Side-chain choices in a minibinder for an L,D-transpeptidase

The target is an L,D-transpeptidase from Bacillota, a member of an enzyme family that cross-links the bacterial cell wall. The site combines exposed aromatic and aliphatic side chains with charged and polar groups on nearby strands and loops.

Target sequence: MYRPQTWSYAPNLGRIVIDIPTKILTFYYSGRVYGPYPVALGKPSTPTPAGNWTIVEKDPNPWWEVLGSRWMGLDVPWGDYGIHGTNAPWSIGHYVSNGCIRMHNADVETICPLVVLGTPVDIQGRYPAYRYRR

The starting binder, 73 residues in three helices: MSDEEEFDDLVEELAAQVHVASRAPELVTDAAAREIRRSARRLRAHMRRTGISSDEAERLLAAAERLLRAHDQ

This is the structural model for those sequences.
């Protein structure tokens, strides 16, 4: 029978909260609040997936320049989503991505060292067009 | 949205897909391949229509083609 792990290294995971209507990311860690940070989110036709997800990958130096300075991948089972930087800062604050969450490079550089594998990511709320009639 | 902003969005879209797929190219699902193919076609069409390009976009398209070829075998 397996033995449960009760090791002292149980991580302080923090929590990332992303609010779709306001396009704001906030990171709660160790009793502190980082943010609010403006983000770009997916277009309504390719939405950023609401739900409770988990950081499963970090790359502090992603290969592709367009991903900016950091990549943090999510465990969304139906697609390839992440929180990452950008070389298009004018896109921040808009619903323009294919679903990934773009941050200003300075902002993602601030939180990425504190985010760990296992950090929960809560993406909440609805797209404004879905909530409003024409 | 300007043509340059749309170009940047299409490049980022494909880059995220290629980044994730490159971890295990042989395990790329049919759904992921379909999305990569769609994104690559949209980027290529945008480049032809607008004349906007970059070395990174060309490298991304080449990487996408390699991933799709491997998947289709």
């Amino acid at each position: 029978m397996y033995r449960p792990q009760t090791w002292s290294y149980a991580p302080n995971l923090g929590r990332i909260v992303i609010d779709i209507p306001t396009k704001i990311l906030t990171f709660y860690y160790s009793g502190r609040v980082y943010g609010p940070y403006p983000v770009a989110l997916g277009k309504p036709s390719t939405p950023t997936p609401a739900g409770n997800w988990t950081i499963v990958e970090k790359d502090p130096n992603p290969w592709w320049e367009v991903l900016g300075s950091r990549w943090m991948g999510l465990d969304v089972p139906w697609g390839d989503y992440g929180i990452h930087g950008t070389n298009a800062p004018w896109s921040i604050g808009h619903y323009v991505s294919n679903g990934c969450i773009r941050m200003h490079n300075a902002d993602v550089e601030t939180i990425c060292p504190l985010v760990v594998l296992g950090t929960p990511v809560d993406i909440q709320g609805r797209y404004p067009a879905y909530r409003y009639r024409r | 949205m300007s043509d340059e902003e749309e170009f940047d969005d299409l490049v980022e879209e494909l880059a995220a897909q290629v980044h994730v797929a490159s971890r295990a190219p042989e395990l790329v699902t049919d759904a992921a391949a379909r999305e990569i193919r769609r994104s690559a076609r949209r980027l290529r069409a945008h480049m032809r229509r607008t004349g906007i390009s970059s070395d990174e976009a060309e490298r991304l398209l080449a990487a996408a083609e390699r991933l799709l070829r491997a998947h289709d075998q």

Binder helix 1 lies across the target's hydrophobic W64, V66, L67 and W71, reaching target K43, N98 and R102 toward one end and the acidic E57, D59 and D80 toward the other. Helix 3 meets target W64, E65 and V66. All structures and binding effects here are computed, not measured, and may be mistaken. Each design is compared with its parent, the best design so far, and every mutation is in the binder.

1. Binder E12, in helix 1, forms a salt bridge with target R102, hydrogen-bonds to T86 and rests against V66 and H84. What does E12S do? Result: Computed binding goes down sharply. Serine only grazes target V66, L67 and R102, and is probably too short to replace glutamate's polar contacts. A new hydrogen bond from binder E13 to target N98 does not compensate.

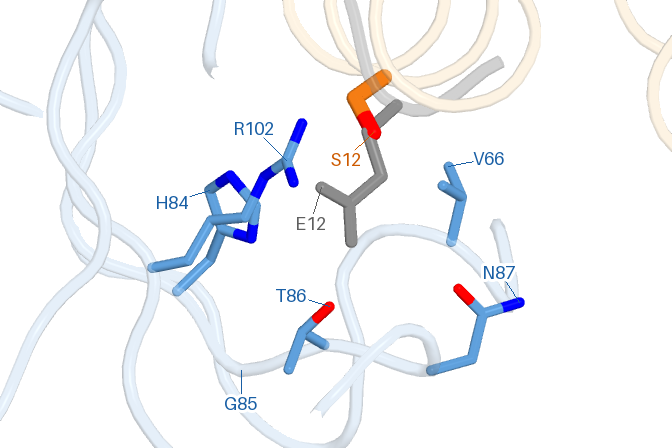
E12S near target V66, H84, T86 and R102, with the old side chain gray, the new one orange and target residues blue. Dashes in these pictures mark polar contacts in a single prediction; a bond that most other predictions lack is treated as absent in the text.

2. In helix 1, binder E5 lies against target W90, while E12 pairs with target R102. How does E5I/E12V fare? Result: Computed binding goes far down. Isoleucine hardly reaches W90, and valine keeps only target V66, although binder E13 and H19 gain contacts with target N98 and P62, respectively. The lost salt bridge is a likely cause, but the two mutations are not separated.

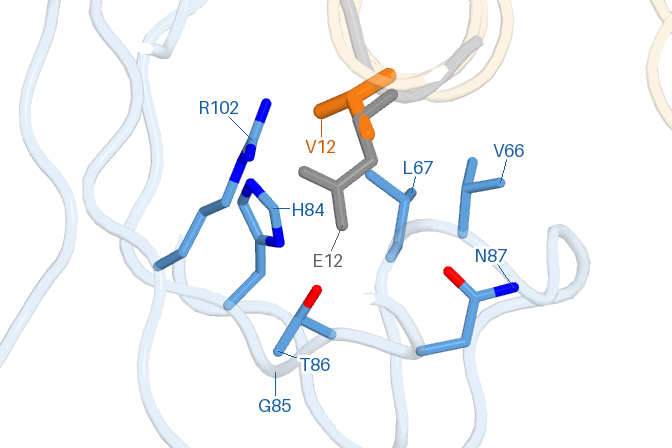
E12V among target V66, H84, T86 and R102.

3. Binder A15, in helix 1, sits against target W64 and L67. What follows from A15R? Result: There is a large drop in computed binding, and the binder cannot be placed reliably. A long, charged side chain probably does not fit where a methyl group meets a hydrophobic surface.

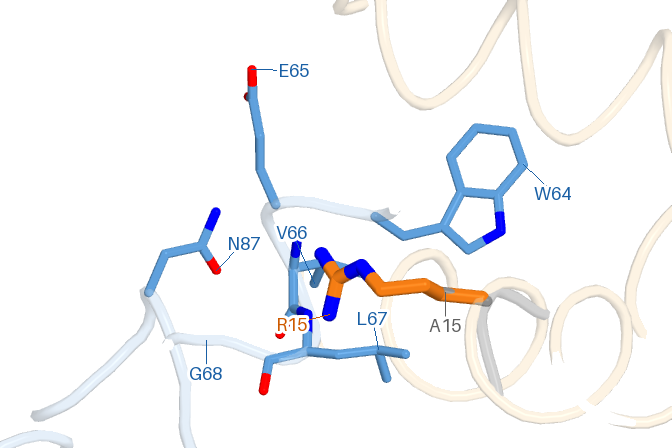
A15R overlaid on the parent's pose, beside target W64, V66 and L67.

4. Binder E56, in helix 3, touches target W64 and E65 and hydrogen-bonds to the backbone of E65 and V66, despite sharing E65's negative charge. What is the effect of E56M? Result: Computed binding goes down. Methionine lies against target W64, E65 and V66 but loses the hydrogen bonds, which seem to be worth more than relief from charge repulsion.

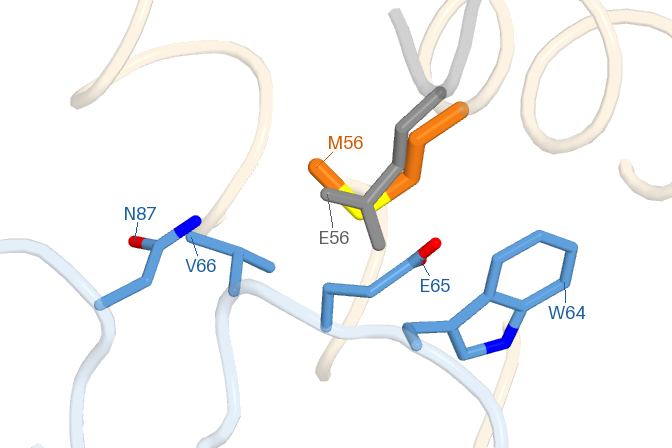
E56M beside target W64, E65 and V66.

5. Along helix 1, binder A15 contacts target W64 and L67, while Q17 only brushes target D80 and N98. What happens with A15F/Q17H? Result: Computed binding falls steeply, and no dependable model of the complex emerges. Phenylalanine may be too bulky for position 15 even though it is hydrophobic, but the histidine could also contribute.

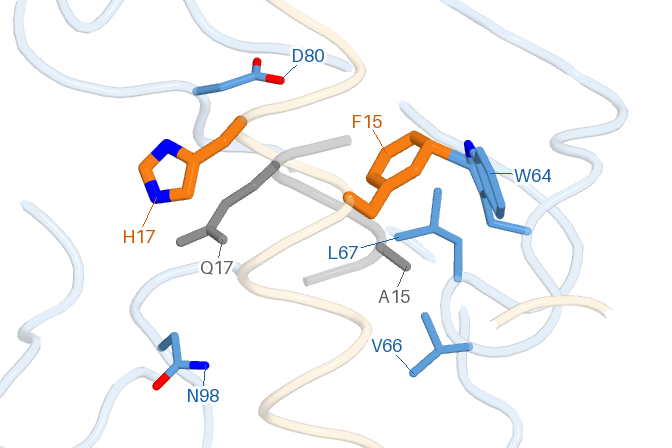
A15F/Q17H with target W64, L67, D80 and N98.

6. Besides its polar bonds, binder E12 has contact with target V66 and the ring of H84. How does E12F compare? Result: It sends computed binding far down and leaves the binder's placement uncertain. A phenyl ring cannot form the salt bridge to target R102, and it may crowd this partly polar spot.

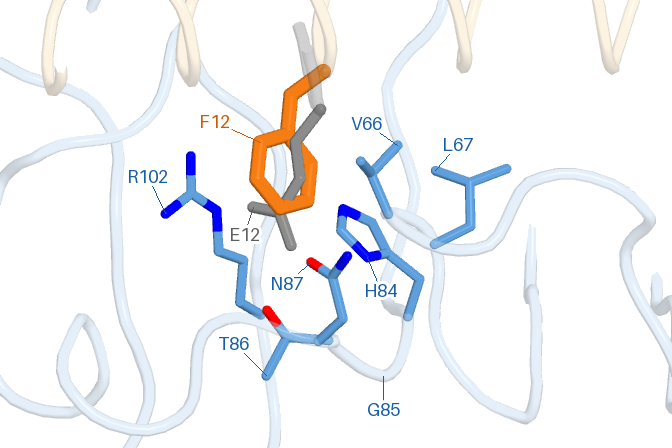
E12F among target V66, H84, T86 and R102.

7. The carboxylate of binder E56 accepts hydrogen bonds from the target backbone at E65 and V66. What does E56D, with the same acidic group, do? Result: Computed binding goes down heavily, with no trustworthy pose to inspect. Being one carbon shorter, aspartate may miss the backbone while still bringing negative charge near target E65.

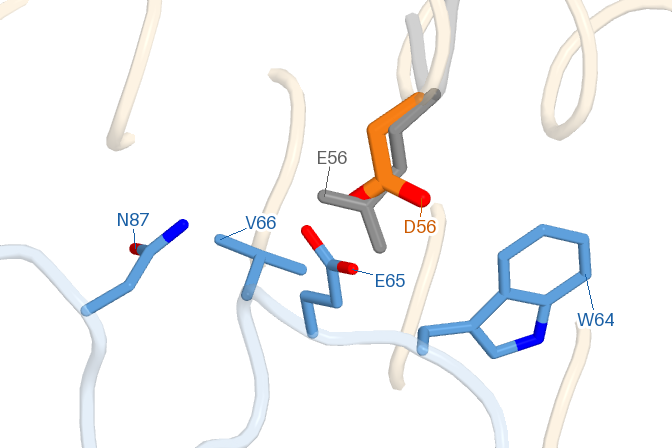
E56D near target W64, E65 and V66.

8. Binder E56 also lies against the indole of target W64. What comes of the aromatic substitution E56Y? Result: The loss in computed binding is large, and the model settles on no clear arrangement. Tyrosine's rigid ring probably cannot fit where the carboxylate approaches the target backbone.

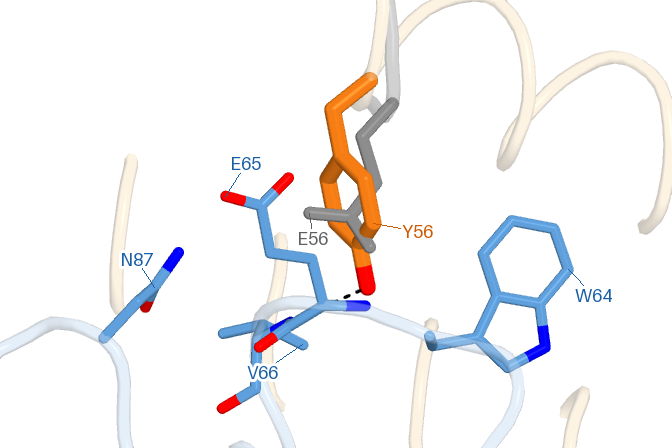
E56Y next to target W64, E65 and V66.

9. Binder E12 offers a negative charge to target R102. How does E12D, which keeps that charge, perform? Result: Computed binding drops sharply, and the new contacts cannot be read with confidence. Charge alone appears insufficient, perhaps because it takes glutamate's length to position the acid between target R102 and T86.

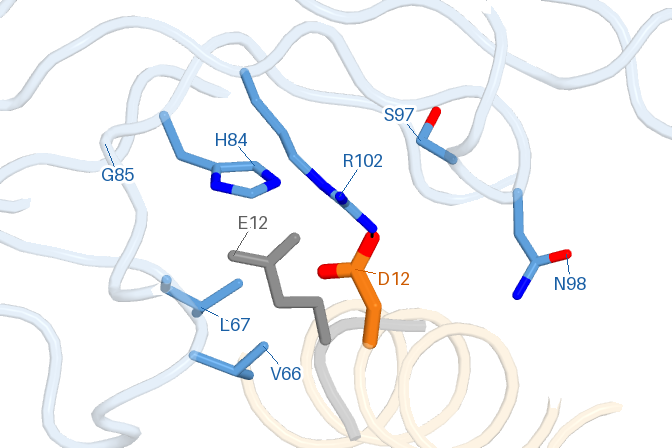
E12D with target V66, H84, N98 and R102.

10. Binder R59, in helix 3, rests on target W64. Which way does R59F move computed binding? Result: It goes down by a wide margin, and the binder has no well-defined position. A flexible arginine may lie along the indole in a way phenylalanine cannot, though there are no reliable contacts to confirm this.

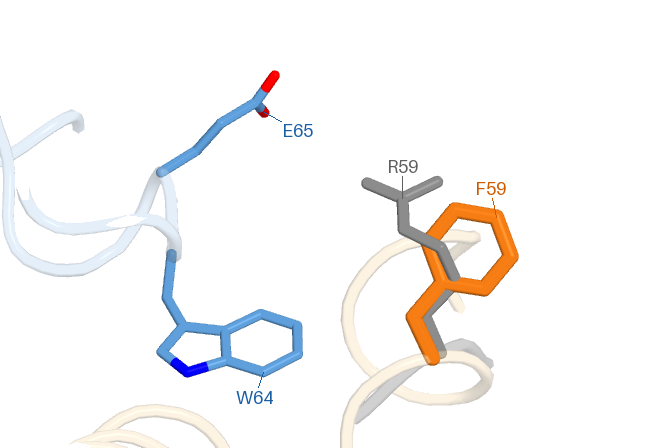
R59F beside target W64 and E65.

11. Binder E12 makes polar bonds to target T86 and R102. What does the neutral amide of E12N do? Result: Computed binding goes down, though less than with the other replacements here. Asparagine touches only target V66, and binder E5 leaves target W90, while binder E13 bonds to target N98 and H19 meets target P62. Losing the salt bridge probably hurts, but the contacts do not explain the milder penalty.

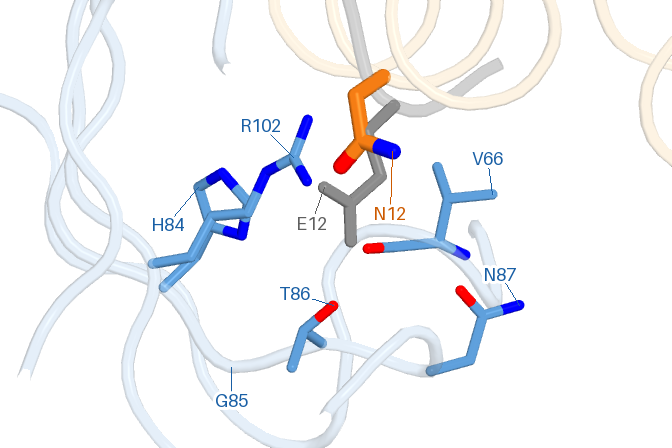
E12N among target V66, H84, T86 and R102.

12. In helix 3, binder E56 sits close to the acidic target E65, and both E56 and L60 touch target W64. What is the outcome of E56K/L60I? Result: Computed binding goes down steeply, and the predicted complex is unreliable. Lysine cannot accept backbone hydrogen bonds, and isoleucine's branching may alter the fit against W64, so either or both could be responsible.

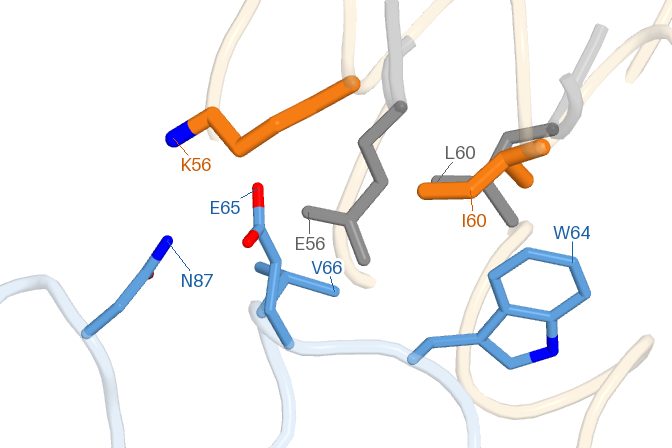
E56K/L60I with target W64, E65 and V66.

13. Binder Q17, in helix 1, makes only glancing contact with target D80 and N98. What does Q17L change? Result: Computed binding goes down. Leucine presses against D80, and binder H19 picks up target P62. The added contact may be unfavorable because it puts a nonpolar group against a carboxylate that prefers water or a polar partner.

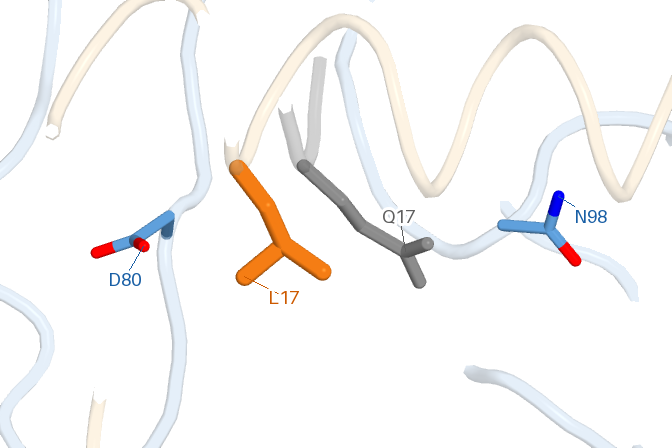
Q17L near target D80 and N98.

14. The parent is still the starting binder, whose E13, in helix 1, forms a salt bridge with target K43 and touches N98. How does E13T fare? Result: Computed binding goes up, and this design becomes the parent. Threonine gives up the salt bridge and hydrogen-bonds to N98. Binder M1 now meets target K43 and D9 meets target N98, while binder E5 loses target W90. A compact polar residue may let this end of the helix settle better against the target loops.

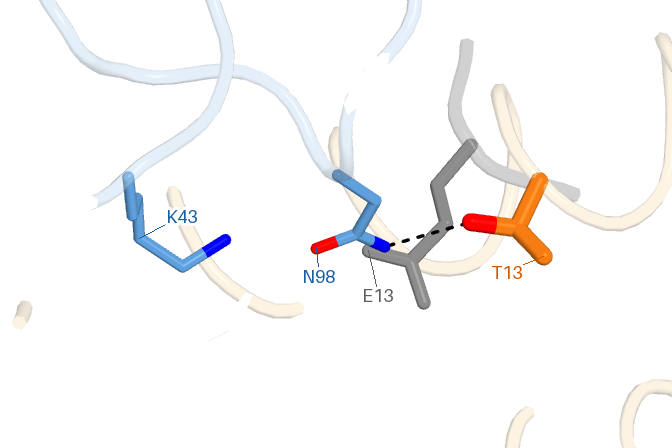
E13T beside target K43 and N98.

15. In this parent, binder D9 in helix 1 has salt bridges to target K43 and R102, touches N98 and makes a backbone hydrogen bond to it. What happens with D9S? Result: Computed binding rises, so D9S is carried forward with E13T. Serine keeps the bond to N98 and adds one to the backbone of target V96, while binder E6 takes over the pairing with K43. A small hydroxyl seems to suit this loop better than a carboxylate.

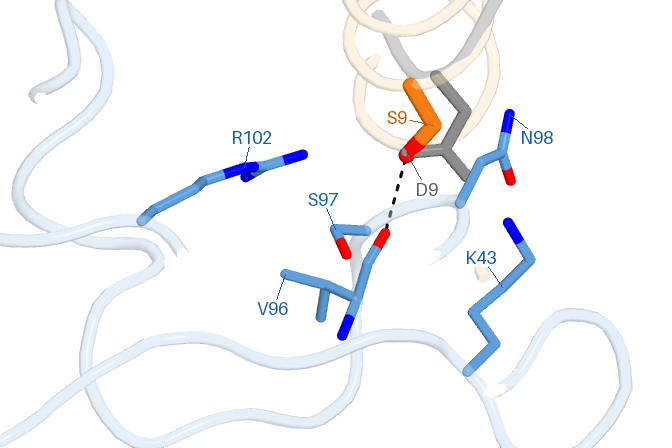
D9S among target K43, V96, N98 and R102.

16. Binder R23, in helix 1, forms salt bridges with target E57 and D59, whereas E35, in helix 2, has no lasting target contact. What does R23K/E35R do? Result: The pair takes computed binding up, and both mutations join the parent. Lysine preserves the contacts at position 23, while R35 lies against target W78 and G79 and forms a salt bridge with D80. The new charge pairing is a plausible reason, although neither mutation is tested alone.

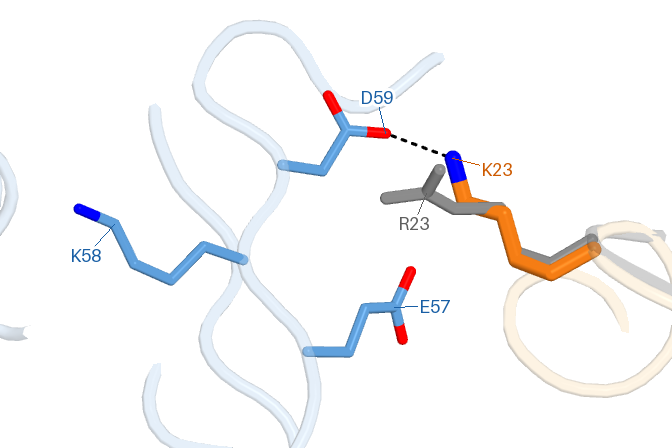
R23K beside target E57, K58 and D59.

17. Binder E56 still bonds to the backbone of target E65 and V66, close to E65's negative charge. What does E56K do by itself? Result: Computed binding goes down sharply. Lysine forms a salt bridge with E65, but the backbone bonds and the packing disappear. Binder E6, S9 and R59 also lose their links to target K43, R102 and W64, respectively, although binder E12 and H19 gain some contact. The backbone bonds probably hold helix 3 in a way the charge pair cannot.

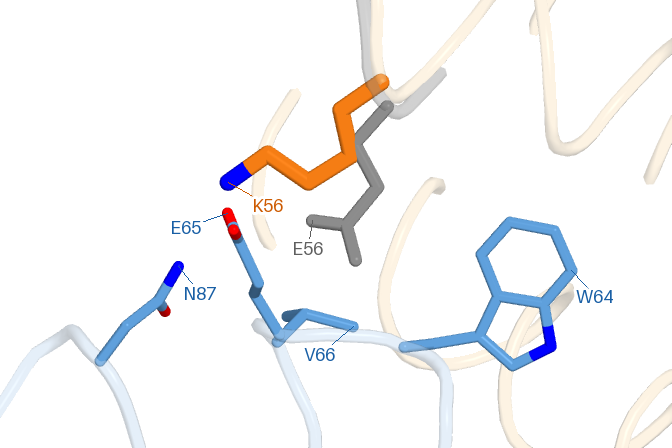
E56K near target W64, E65 and V66.

18. Binder S9 now hydrogen-bonds to target R102 as well as to N98 and the V96 backbone. How does S9D fare in this parent? Result: Computed binding goes down, and serine stays. Aspartate keeps the N98 bond and pairs with target K43, but binder E6 loses that partner, and the bonds to V96 and R102 vanish. Binder E12 gains contact with target V66. As in design 15, the hydroxyl's network appears more useful than an extra charge.

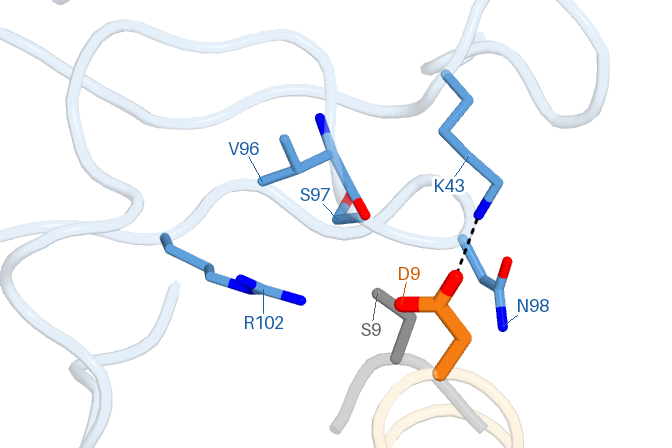
S9D among target K43, V96, N98 and R102.

The best overall is design 16, which carries D9S/E13T/R23K/E35R and has computed binding far above that of the starting binder.

Its sequence: MSDEEEFDSLVETLAAQVHVASKAPELVTDAAARRIRRSARRLRAHMRRTGISSDEAERLLAAAERLLRAHDQ

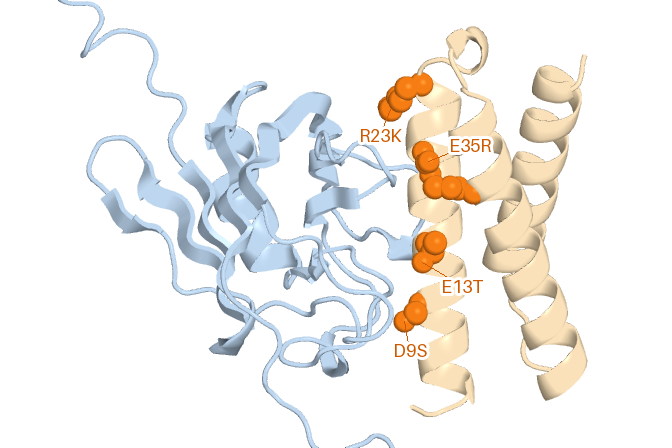
The final complex, with the target pale blue, the binder pale orange and the side chains changed by D9S/E13T/R23K/E35R as orange spheres.

For this target, the predictions favor a binder anchored by two glutamates. Binder E12 pairs with target R102 and, in the final model, hydrogen-bonds to H84, while binder E56 holds the target backbone at E65 and V66. Every replacement tried at either position lowers computed binding, even aspartate, so reach seems to matter along with charge.

Over the hydrophobic patch, the predictions favor a small A15 and the retention of R59, which surround target W64 together with binder V18, L60 and A63. Near target V96 and N98, they favor short hydroxyl side chains, serine at binder position 9 and threonine at 13, leaving E6 to pair with target K43. Positive residues at binder positions 23 and 35, favored as a combination, face the target's acidic E57, D59 and D80.

The predictions argue against bulk at binder position 15, leucine at 17 and the aromatic rings tried at 12, 56 and 59. They also disfavor giving up hydrogen bonds to the target backbone, at binder position 9 or 56, in exchange for a salt bridge.